# Nanobody variants against a Streptomyces DciA family protein

Target, a DciA family protein from Streptomyces: MTERRMVAPAADGSVLAQFNNILAAAAPELAGHVRAVQFDADIGRLDVTPDAPAYGTQLRWRAPELIEAANERVQGANVRAVHIQGPGPPRRPPTRPCIR

Starting nanobody, numbered sequentially along the chain: DVQLVESGGGLVHPGGSLRLSCAASGRTFGFYVEGWFRQAPGKDREFVAAISWSGGRAYYADSVQGRFTISRDNDKNSVYLQMNSLKPEDTAVYYCAAQSSDGFTLLAEEYPYWGRGTQVTVSS

Computed backbone of the complex, before any changes:
């Protein structure tokens, strides 16, 4: 028996490199509006960020599909979590009150 | 401050069924992702099932797929685990866990809120 399991030491790079394909498979309406921040292959955590709060809400609904799609498309990825780093409200400078 | 209280555990024969309940109280938001984990003696805590904040998507460990069903009732701040076709290997303390809706996770260490657990024993 010479088949060793494929060691996936680059799974973090493969998940990140394939992220746009993964996103398109899981939630095509979000394509171009979500980016991968990092993937920790040791624990299987994929960090993503939407570019606006509305896409964050949709992404939360699709997070389980992202896990499924990533594991289908990247052998050995073992994605176990999707962390959504939601954009805060757009960073606005504090507006000084006219009377303050 | 979310507080989680599990109930419904007990002793059951192989092939039997139990329904676990998890009541949440405190500052509960409608975006909580909730999951069930279990820990058998001498083993690490393992993921059982989780359900999205909307209740429309559930995820199961392979070992329970097809036998367990997770559901939620957001009006009652409760999550349920229907366990059918129970096997002796399902014997464990079952924990309800919750997180804010910052994603979806199967990793126990990413759930900040935990109940005390309820014992499930499957034995002849």
């Amino acid at each position: 028996m010479t088949e060793r399991r494929m060691v996936a030491p680059a799974a973090d790079g493969s998940v990140l490199a394939q992220f746009n394909n993964i996103l398109a498979a899981a939630a095509p309406e979000l394509a171009g509006h979500v980016r991968a921040v990092q993937f920790d292959a040791d624990i299987g955590r994929l960090d993503v960020t939407p570019d606006a709060p509305a896409y964050g809400t949709q992404l939360r609904w699709r997070a389980p599909e992202l896990i499924e799609a990533a594991n289908e498309r990247v052998q050995g990825a073992n994605v176990r979590a999707v962390h959504i780093q939601g954009p805060g409200p757009p960073r606005r400078p504090p507006t000084r009150p006219c009377i303050r | 401050d979310v507080q989680l209280v599990e109930s419904g555990g007990g002793l059951v024969h192989p092939g039997g069924s139990l329904r676990l309940s998890c009541a949440a109280s405190g500052r509960t938001f409608g975006f909580y992702v909730e999951g069930w984990f279990r820990q058998a003696p001498g083993k690490d805590r393992e993921f059982v099932a989780a359900i999205s904040w909307s209740g429309g998507r559930a995820y199961y460990a392979d070992s329970v797929q097809g036998r367990f069903t997770i559901s939620r009732d957001n009006d009652k701040n409760s999550v349920y685990l229907q366990m059918n076709s129970l096997k002796p290997e399902d014997t464990a303390v079952y924990y309800c866990a919750a997180q804010s809706s910052d994603g979806f996770t199967l990793l126990a260490e990413e759930y900040p809120y935990w109940g005390r657990g309820t014992q499930v024993t499957v034995s002849s």

All structures here are computed, and every binding outcome is a prediction drawn from a modelled interface rather than a measurement.

## 1. F104→W + L106→V + E109→R

The starting nanobody is the first baseline. In its CDR3, F104 rests on the target's helical A63 and P64 and pairs backbones with target V82, L106 packs and pairs with target R80, and E109 has no steady partner.

The variant is predicted to be severely damaging and is dropped. It has no reliable pose. A larger ring or a β-branched valine could disturb the backbone pairing, but the edits cannot be separated.

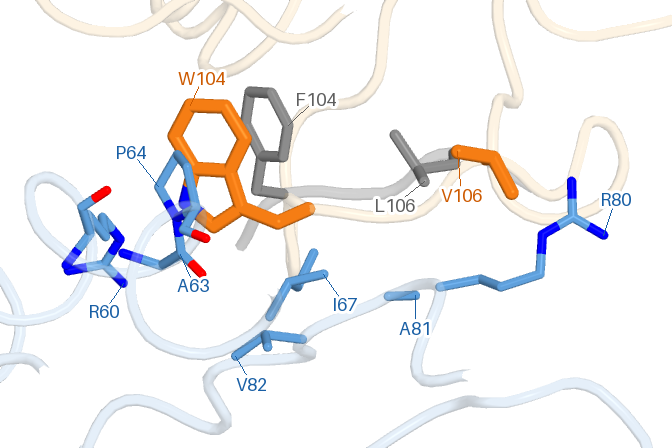
F104→W and L106→V overlaid on the baseline pose near target A63, P64, R80 and V82, with old side chains gray, new ones orange and target residues blue. In every panel, a dashed line is a polar contact in that particular model; the discussion ignores those that don't recur across predictions.

## 2. A58→T

The binder's A58, in CDR2, makes no lasting contact with the target.

Threonine is predicted to be damaging, so alanine stays. The model cannot place the variant with confidence, and no direct contact explains why.

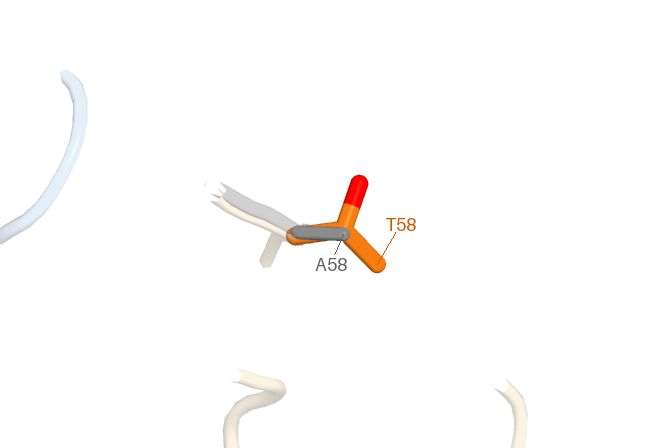
A58→T overlaid on the baseline pose, with no target residue close enough to draw.

## 3. D102→Y + L107→I + E110→S

In CDR3, D102 pairs backbones with target I84, L107 lies against target I43, R80 and A81, and E110 forms a salt bridge with target R45.

The combination is predicted to be highly damaging and is discarded. No dependable pose emerges. Losing two acids beside an arginine-rich surface may contribute, as may reshaping the leucine.

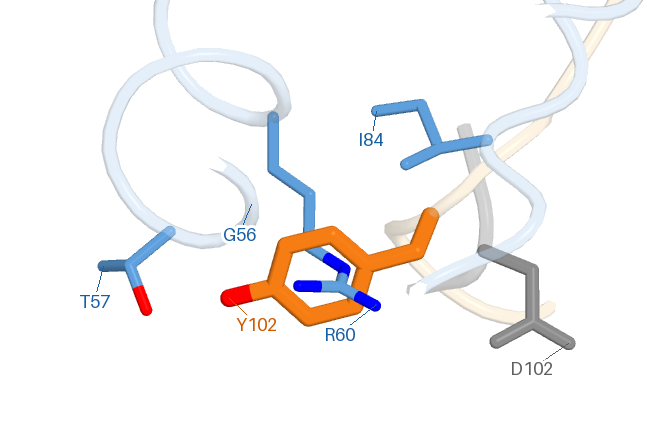
D102→Y overlaid on the baseline pose near target R60 and I84.

## 4. L107→D

The binder's L107 covers a patch formed by target I43, A81 and R80.

Aspartate is predicted to be strongly damaging, and leucine is retained. The binding mode becomes uncertain. A short, charged side chain is probably a poor cover for largely nonpolar atoms, even with arginines nearby.

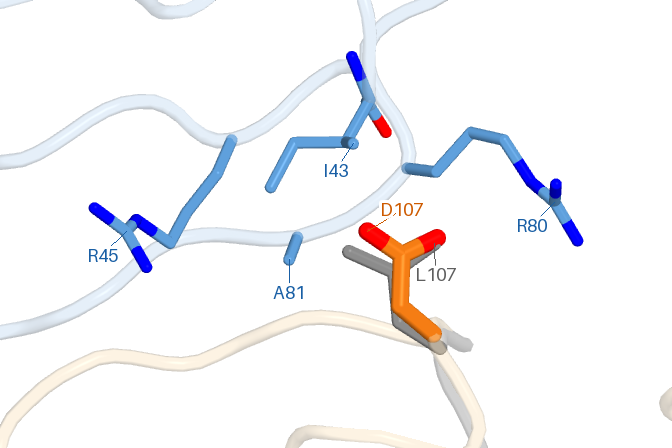
L107→D overlaid on the baseline pose near target I43, R45, R80 and A81.

## 5. L107→R

The same leucine, packed against target I43, R80 and A81, takes a positive charge.

This edit too is predicted to be severely damaging and is left behind. Again no pose is trustworthy. Since both charges fare badly, the likely requirement is hydrophobic packing.

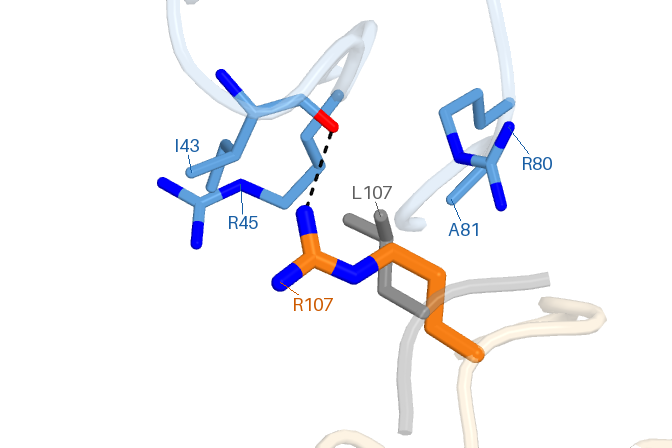
L107→R beside target I43, R45, R80 and A81.

## 6. R57→K

The binder's R57, in CDR2, packs on the target helix at P64 and E65 and forms salt bridges with target E65 and E68.

Lysine is predicted to be damaging here, so the baseline stands. The variant lacks a convincing pose. Lysine keeps the charge, and the contacts offer no firm explanation.

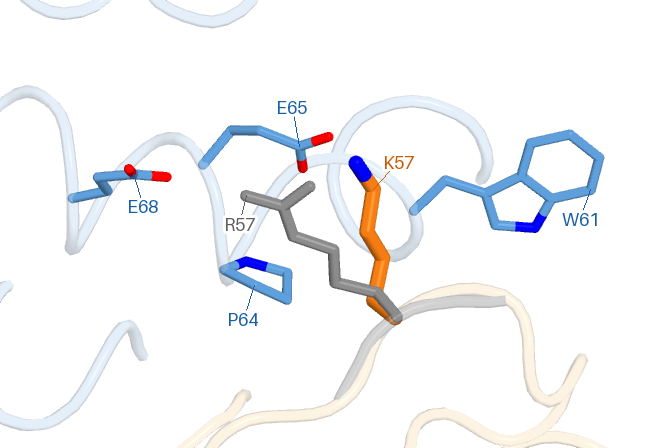
R57→K overlaid on the baseline pose near target W61, P64, E65 and E68.

## 7. D102→N + T105→L + L107→D

Along CDR3, D102 pairs with the backbone of target I84, T105 touches target A81, and L107 covers target I43, R80 and A81.

Together the edits are predicted to be highly damaging, and none is kept. The complex cannot be modelled confidently. L107→D does comparable harm alone, so little can be learned about the other two.

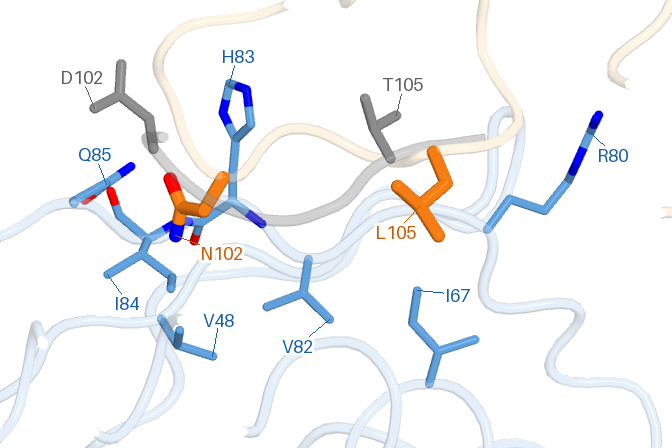
D102→N and T105→L overlaid on the baseline pose near target R80, V82, H83 and I84.

## 8. R57→L

This edit removes the binder arginine that bridges to target E65 and E68 and packs on P64 and E65.

Leucine is predicted to be tolerated, with no real change, and the baseline keeps arginine. L57 preserves the packing without either salt bridge. Those bridges therefore seem dispensable, and the result with lysine is unlikely to reflect a strict need for arginine.

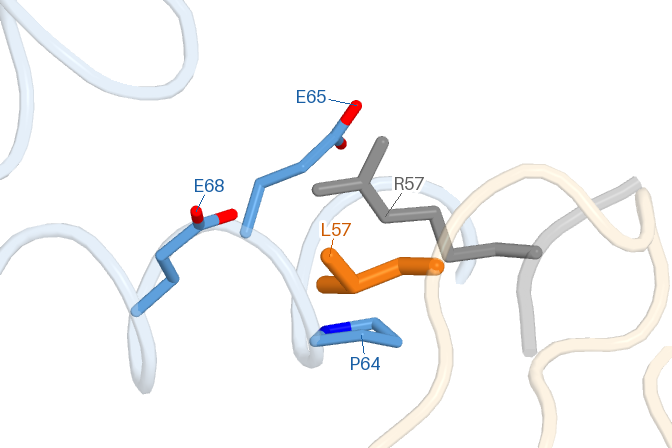
R57→L beside target P64, E65 and E68.

## 9. G55→S

The binder's G55, in CDR2, has no steady target contact.

Serine is predicted to be strongly advantageous, and the variant becomes the baseline. S55 only grazes target W61, but contacts change elsewhere. Binder Y59 gains a hydrogen bond to target N71, and binder D102 a salt bridge with target R91. The binder's S101 loses its backbone hydrogen bond to target R60, and its E110 loses the bridge to target R45.

So light a touch hardly explains so large a gain. Serine is less flexible than glycine and may settle CDR2 into a shape that suits the helix.

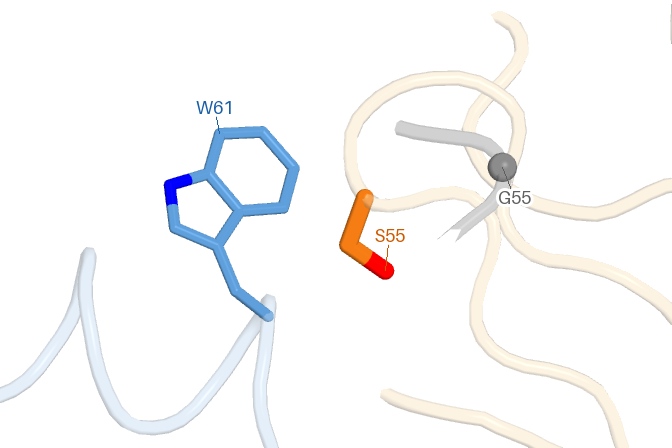
G55→S beside target W61, with the earlier binder overlaid on the variant's pose.

## 10. R57→K

In the new baseline, binder R57 packs on target P64 and E65 and bridges to E65, but also sits near the like charge of target R62.

This time lysine is predicted to be tolerated, leaving the baseline unchanged. K57 keeps the packing, with neither the salt bridge nor the close approach to R62, and binder D102 loses its bridge to target R91. Lost attraction and relieved repulsion may cancel. The contrast with variant 6 shows that an edit's predicted effect depends on its background.

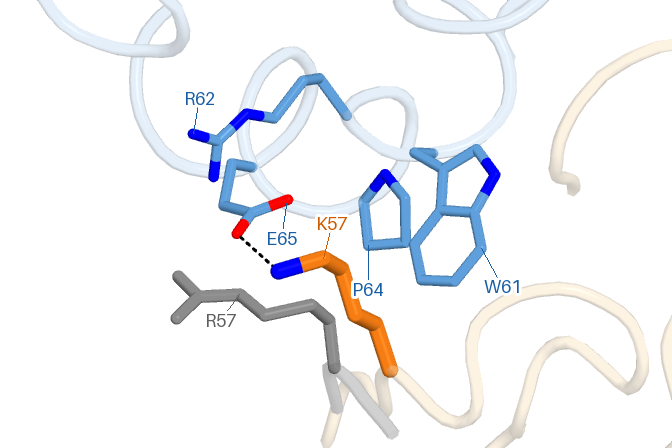
R57→K beside target W61, R62, P64 and E65.

## 11. S54→A + R57→S + P112→D

In CDR2, S54 rests on target W61, while R57 contacts target P64 and E65 and lies near R62. P112, in CDR3, has no regular partner.

The set is predicted to be advantageous, and all three edits enter the baseline. A54 still packs on W61, S57 packs on P64, and D112 stays off the target. The bridge from binder D102 to target R91 disappears.

Alanine may suit the tryptophan ring, and serine avoids placing a positive charge near R62. Neither edit is isolated, however, and an indirect effect of D112 remains possible.

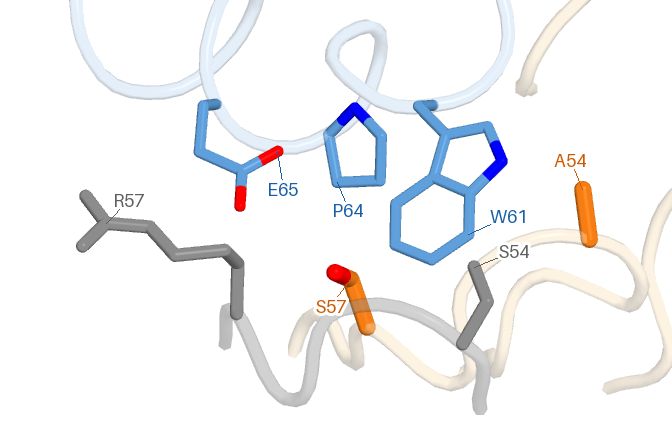
R57→S and S54→A beside target W61, P64 and E65.

## 12. F29→V + S55→G + T105→I

The binder's F29, in CDR1, brushes target T95. Its S55 now packs on target W61, and its T105 on target A81.

The variant is predicted to be severely damaging and is set aside. No credible pose remains. Undoing the serine from variant 9 is the natural suspect, though the other edits may share the blame.

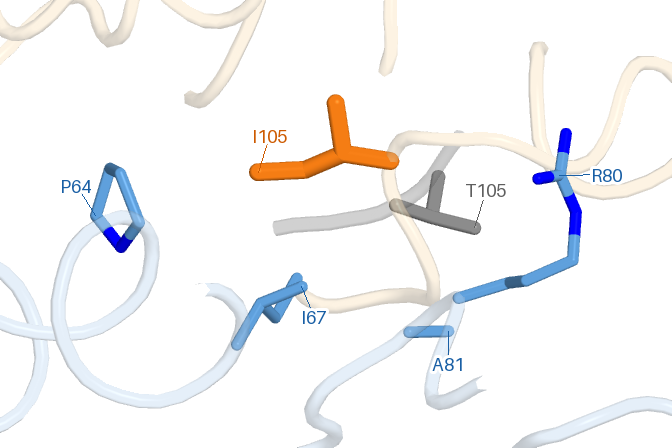
T105→I overlaid on the baseline pose near target P64, I67, R80 and A81.

## 13. Y32→L + S55→K + Y59→R

In CDR1, Y32 packs on target R60 and R92 and hydrogen-bonds to the R92 backbone. In CDR2, S55 touches target W61, and Y59 lies on target I67 and E68.

These edits are predicted to be damaging and are not carried forward. L32 loses steady contact. K55 stays on W61 and bridges to target E65, but approaches target R62. R59 bridges to E68 and both packs on and hydrogen-bonds to target P64, while leaving I67. The new salt bridges apparently fail to offset some mix of lost aromatic packing and added repulsion.

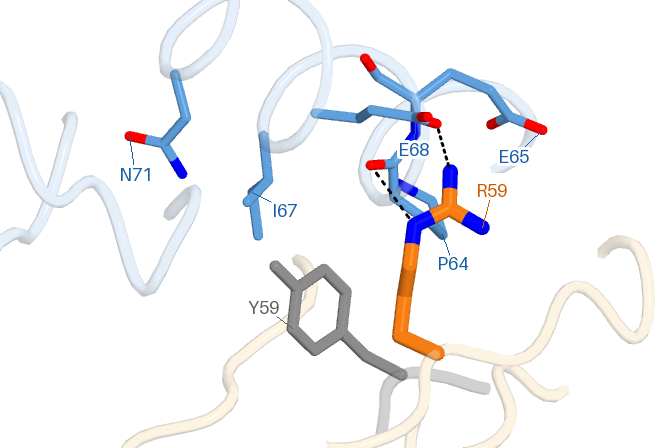
Y59→R beside target P64, E65, I67, E68 and N71.

## 14. D102→G

The binder's D102 now forms a salt bridge with target R60, and both packs on and pairs backbones with target I84.

Glycine is predicted to be damaging, so aspartate remains. G102 loses those contacts and only skims target H83. Even the backbone pairing goes, which suggests that the side chain helps hold this end of CDR3 in place.

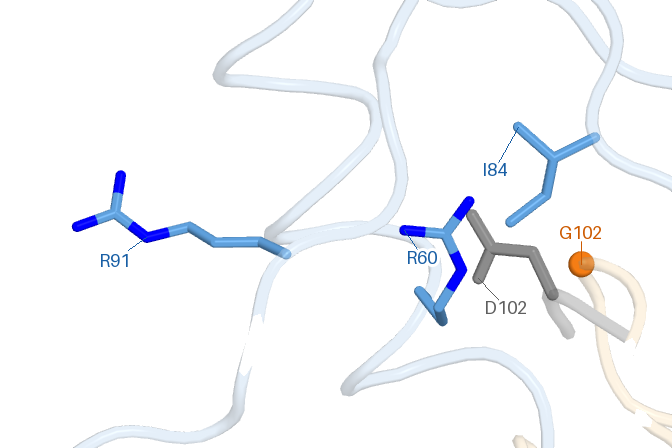
D102→G beside target R60, I84 and R91.

## 15. S52→V

The binder's S52, in CDR2, makes only faint contact with target R60.

Valine is predicted to be advantageous and joins the baseline. V52 packs on target P64, as binder Y59 now does too, while binder L107 loses contact with target A81. The branched nonpolar side chain probably fills space against the proline ring that serine leaves open.

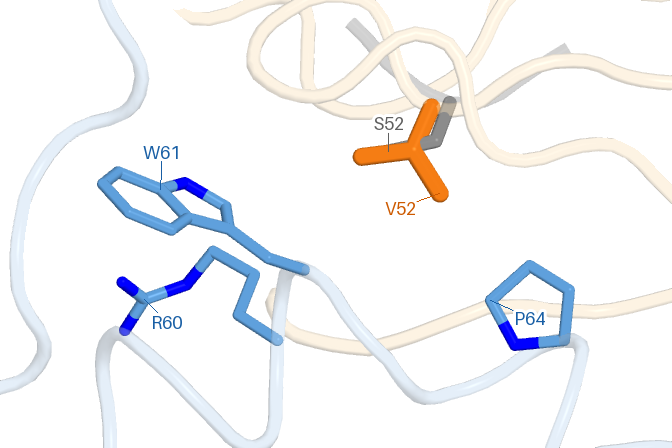
S52→V beside target R60, W61 and P64.

## 16. D102→G + T105→S + L106→I

Binder D102 bridges to target R60, pairs with I84 and packs on P90. Binder T105 touches target A81, and binder L106 packs and pairs with target R80.

This combination is predicted to be damaging, and the baseline holds. The pose shifts. S105 and I106 keep their predecessors' contacts, whereas G102 merely grazes target V82 and H83. Given variant 14, losing the aspartate is the likeliest cause.

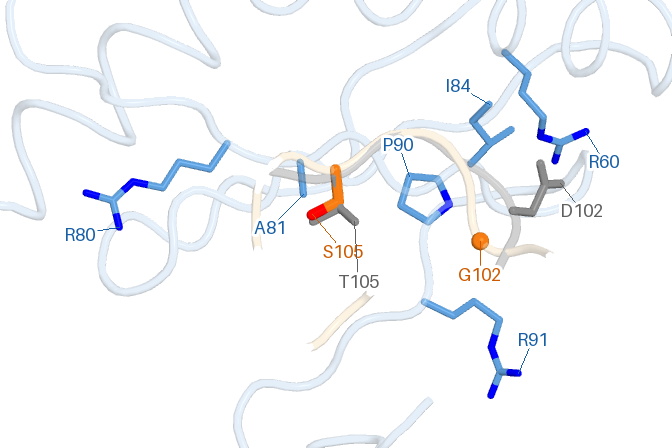
D102→G and T105→S beside target R60, R80, A81, I84, P90 and R91.

## 17. S100→G

The binder's S100, in CDR3, has no consistent contact with the target.

The edit is predicted to be tolerated, with no clear gain, so serine stays. G100 also has no partner, although the pose moves. This side chain seems to contribute little.

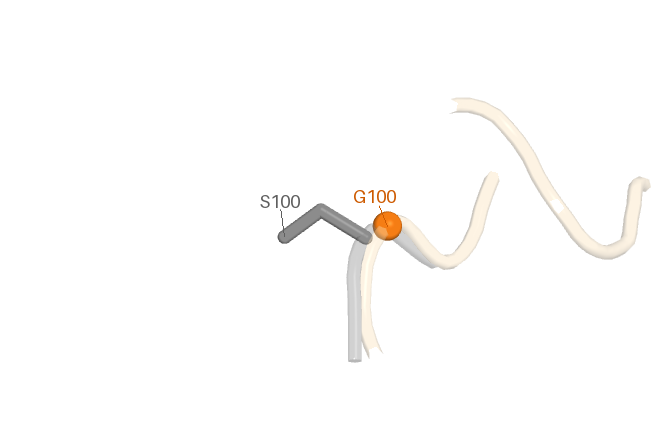
S100→G, with no target residue close enough to draw.

## 18. Y59→F

The binder's Y59 lies across target P64, I67 and E68.

Removing its hydroxyl is predicted to be neutral, and tyrosine is kept. F59 still packs on I67 and E68, though no longer on P64. The ring probably supplies most of this position's value.

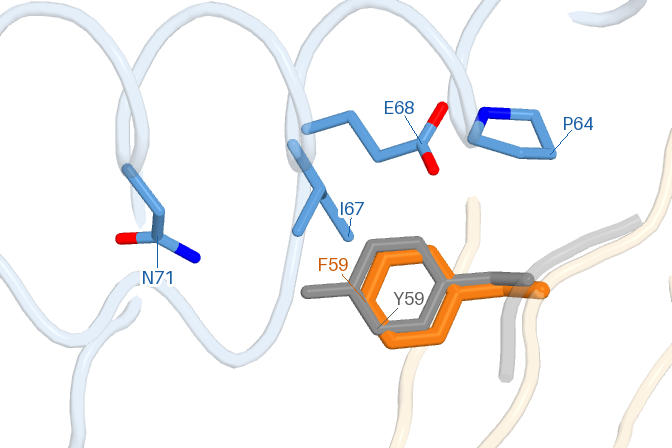
Y59→F beside target P64, I67, E68 and N71.

## 19. F29→H

The binder's F29 packs on T95 in the target's C-terminal loop.

Histidine is predicted to be tolerated, without improving on the baseline, and is not adopted. H29 lightly touches target I99, the pose shifts, and binder Y32 loses its packing on target R60. This edge of the interface appears adaptable.

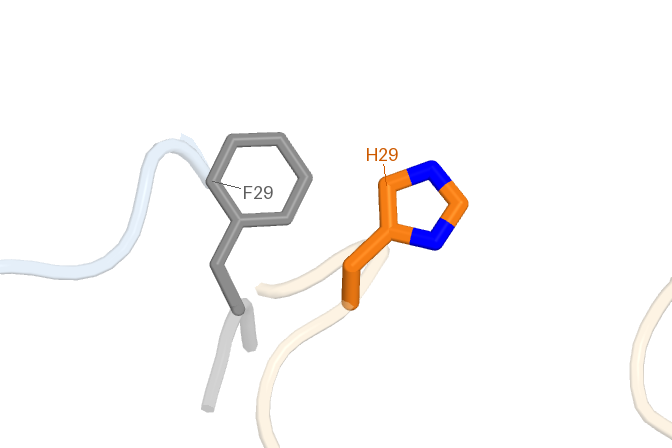
F29→H with the earlier binder overlaid on the variant's pose and no target residue close enough to draw.

## The resulting design

The best design is variant 15: DVQLVESGGGLVHPGGSLRLSCAASGRTFGFYVEGWFRQAPGKDREFVAAIVWASGSAYYADSVQGRFTISRDNDKNSVYLQMNSLKPEDTAVYYCAAQSSDGFTLLAEEYDYWGRGTQVTVSS

It carries S52→V + S54→A + G55→S + R57→S + P112→D. Its modelled interface is confident, and it is predicted to bind far better than the starting nanobody.

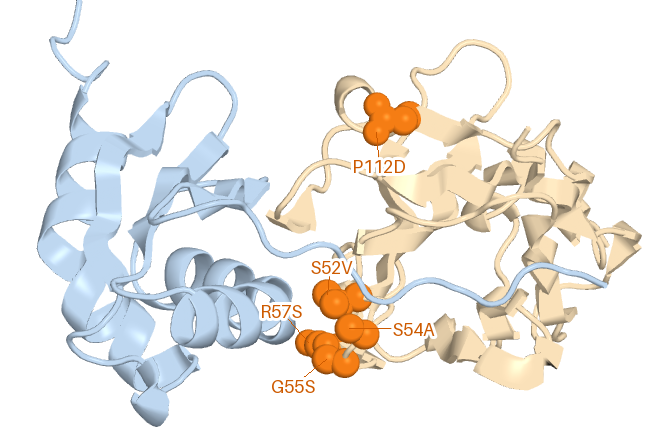
The whole final complex, with the target pale blue, the binder pale orange and side chains that differ from the start as orange spheres.

## What this target wants

Against the target helix, the predictions favor a compact, uncharged CDR2. Binder A54 and S55 meet target W61, with S55 also hydrogen-bonding to its backbone. Binder V52 and S57 meet target P64, and S57 hydrogen-bonds to target E65. Serine at 55 and valine at 52 have the clearest individual support. An aromatic ring at binder position 59 covers target I67 and E68.

Along the target strand, they favor keeping CDR3's backbone pairing: binder D102 with target I84, F104 with V82, and L106 with R80. The aspartate also engages target R60, and the phenylalanine packs on target A63, P64 and I67. Binder position 107 appears to need a hydrophobic side chain such as leucine. In CDR1, Y32 links target R60 to the backbone of target R91, though its contribution is never isolated.

The predictions argue against glycine at binder positions 55 and 102, either charge at 107 and, on the starting background, threonine at 58. Salt bridges from CDR2 to target E65 and E68 show no clear benefit, and positive charge there risks repulsion from target R62.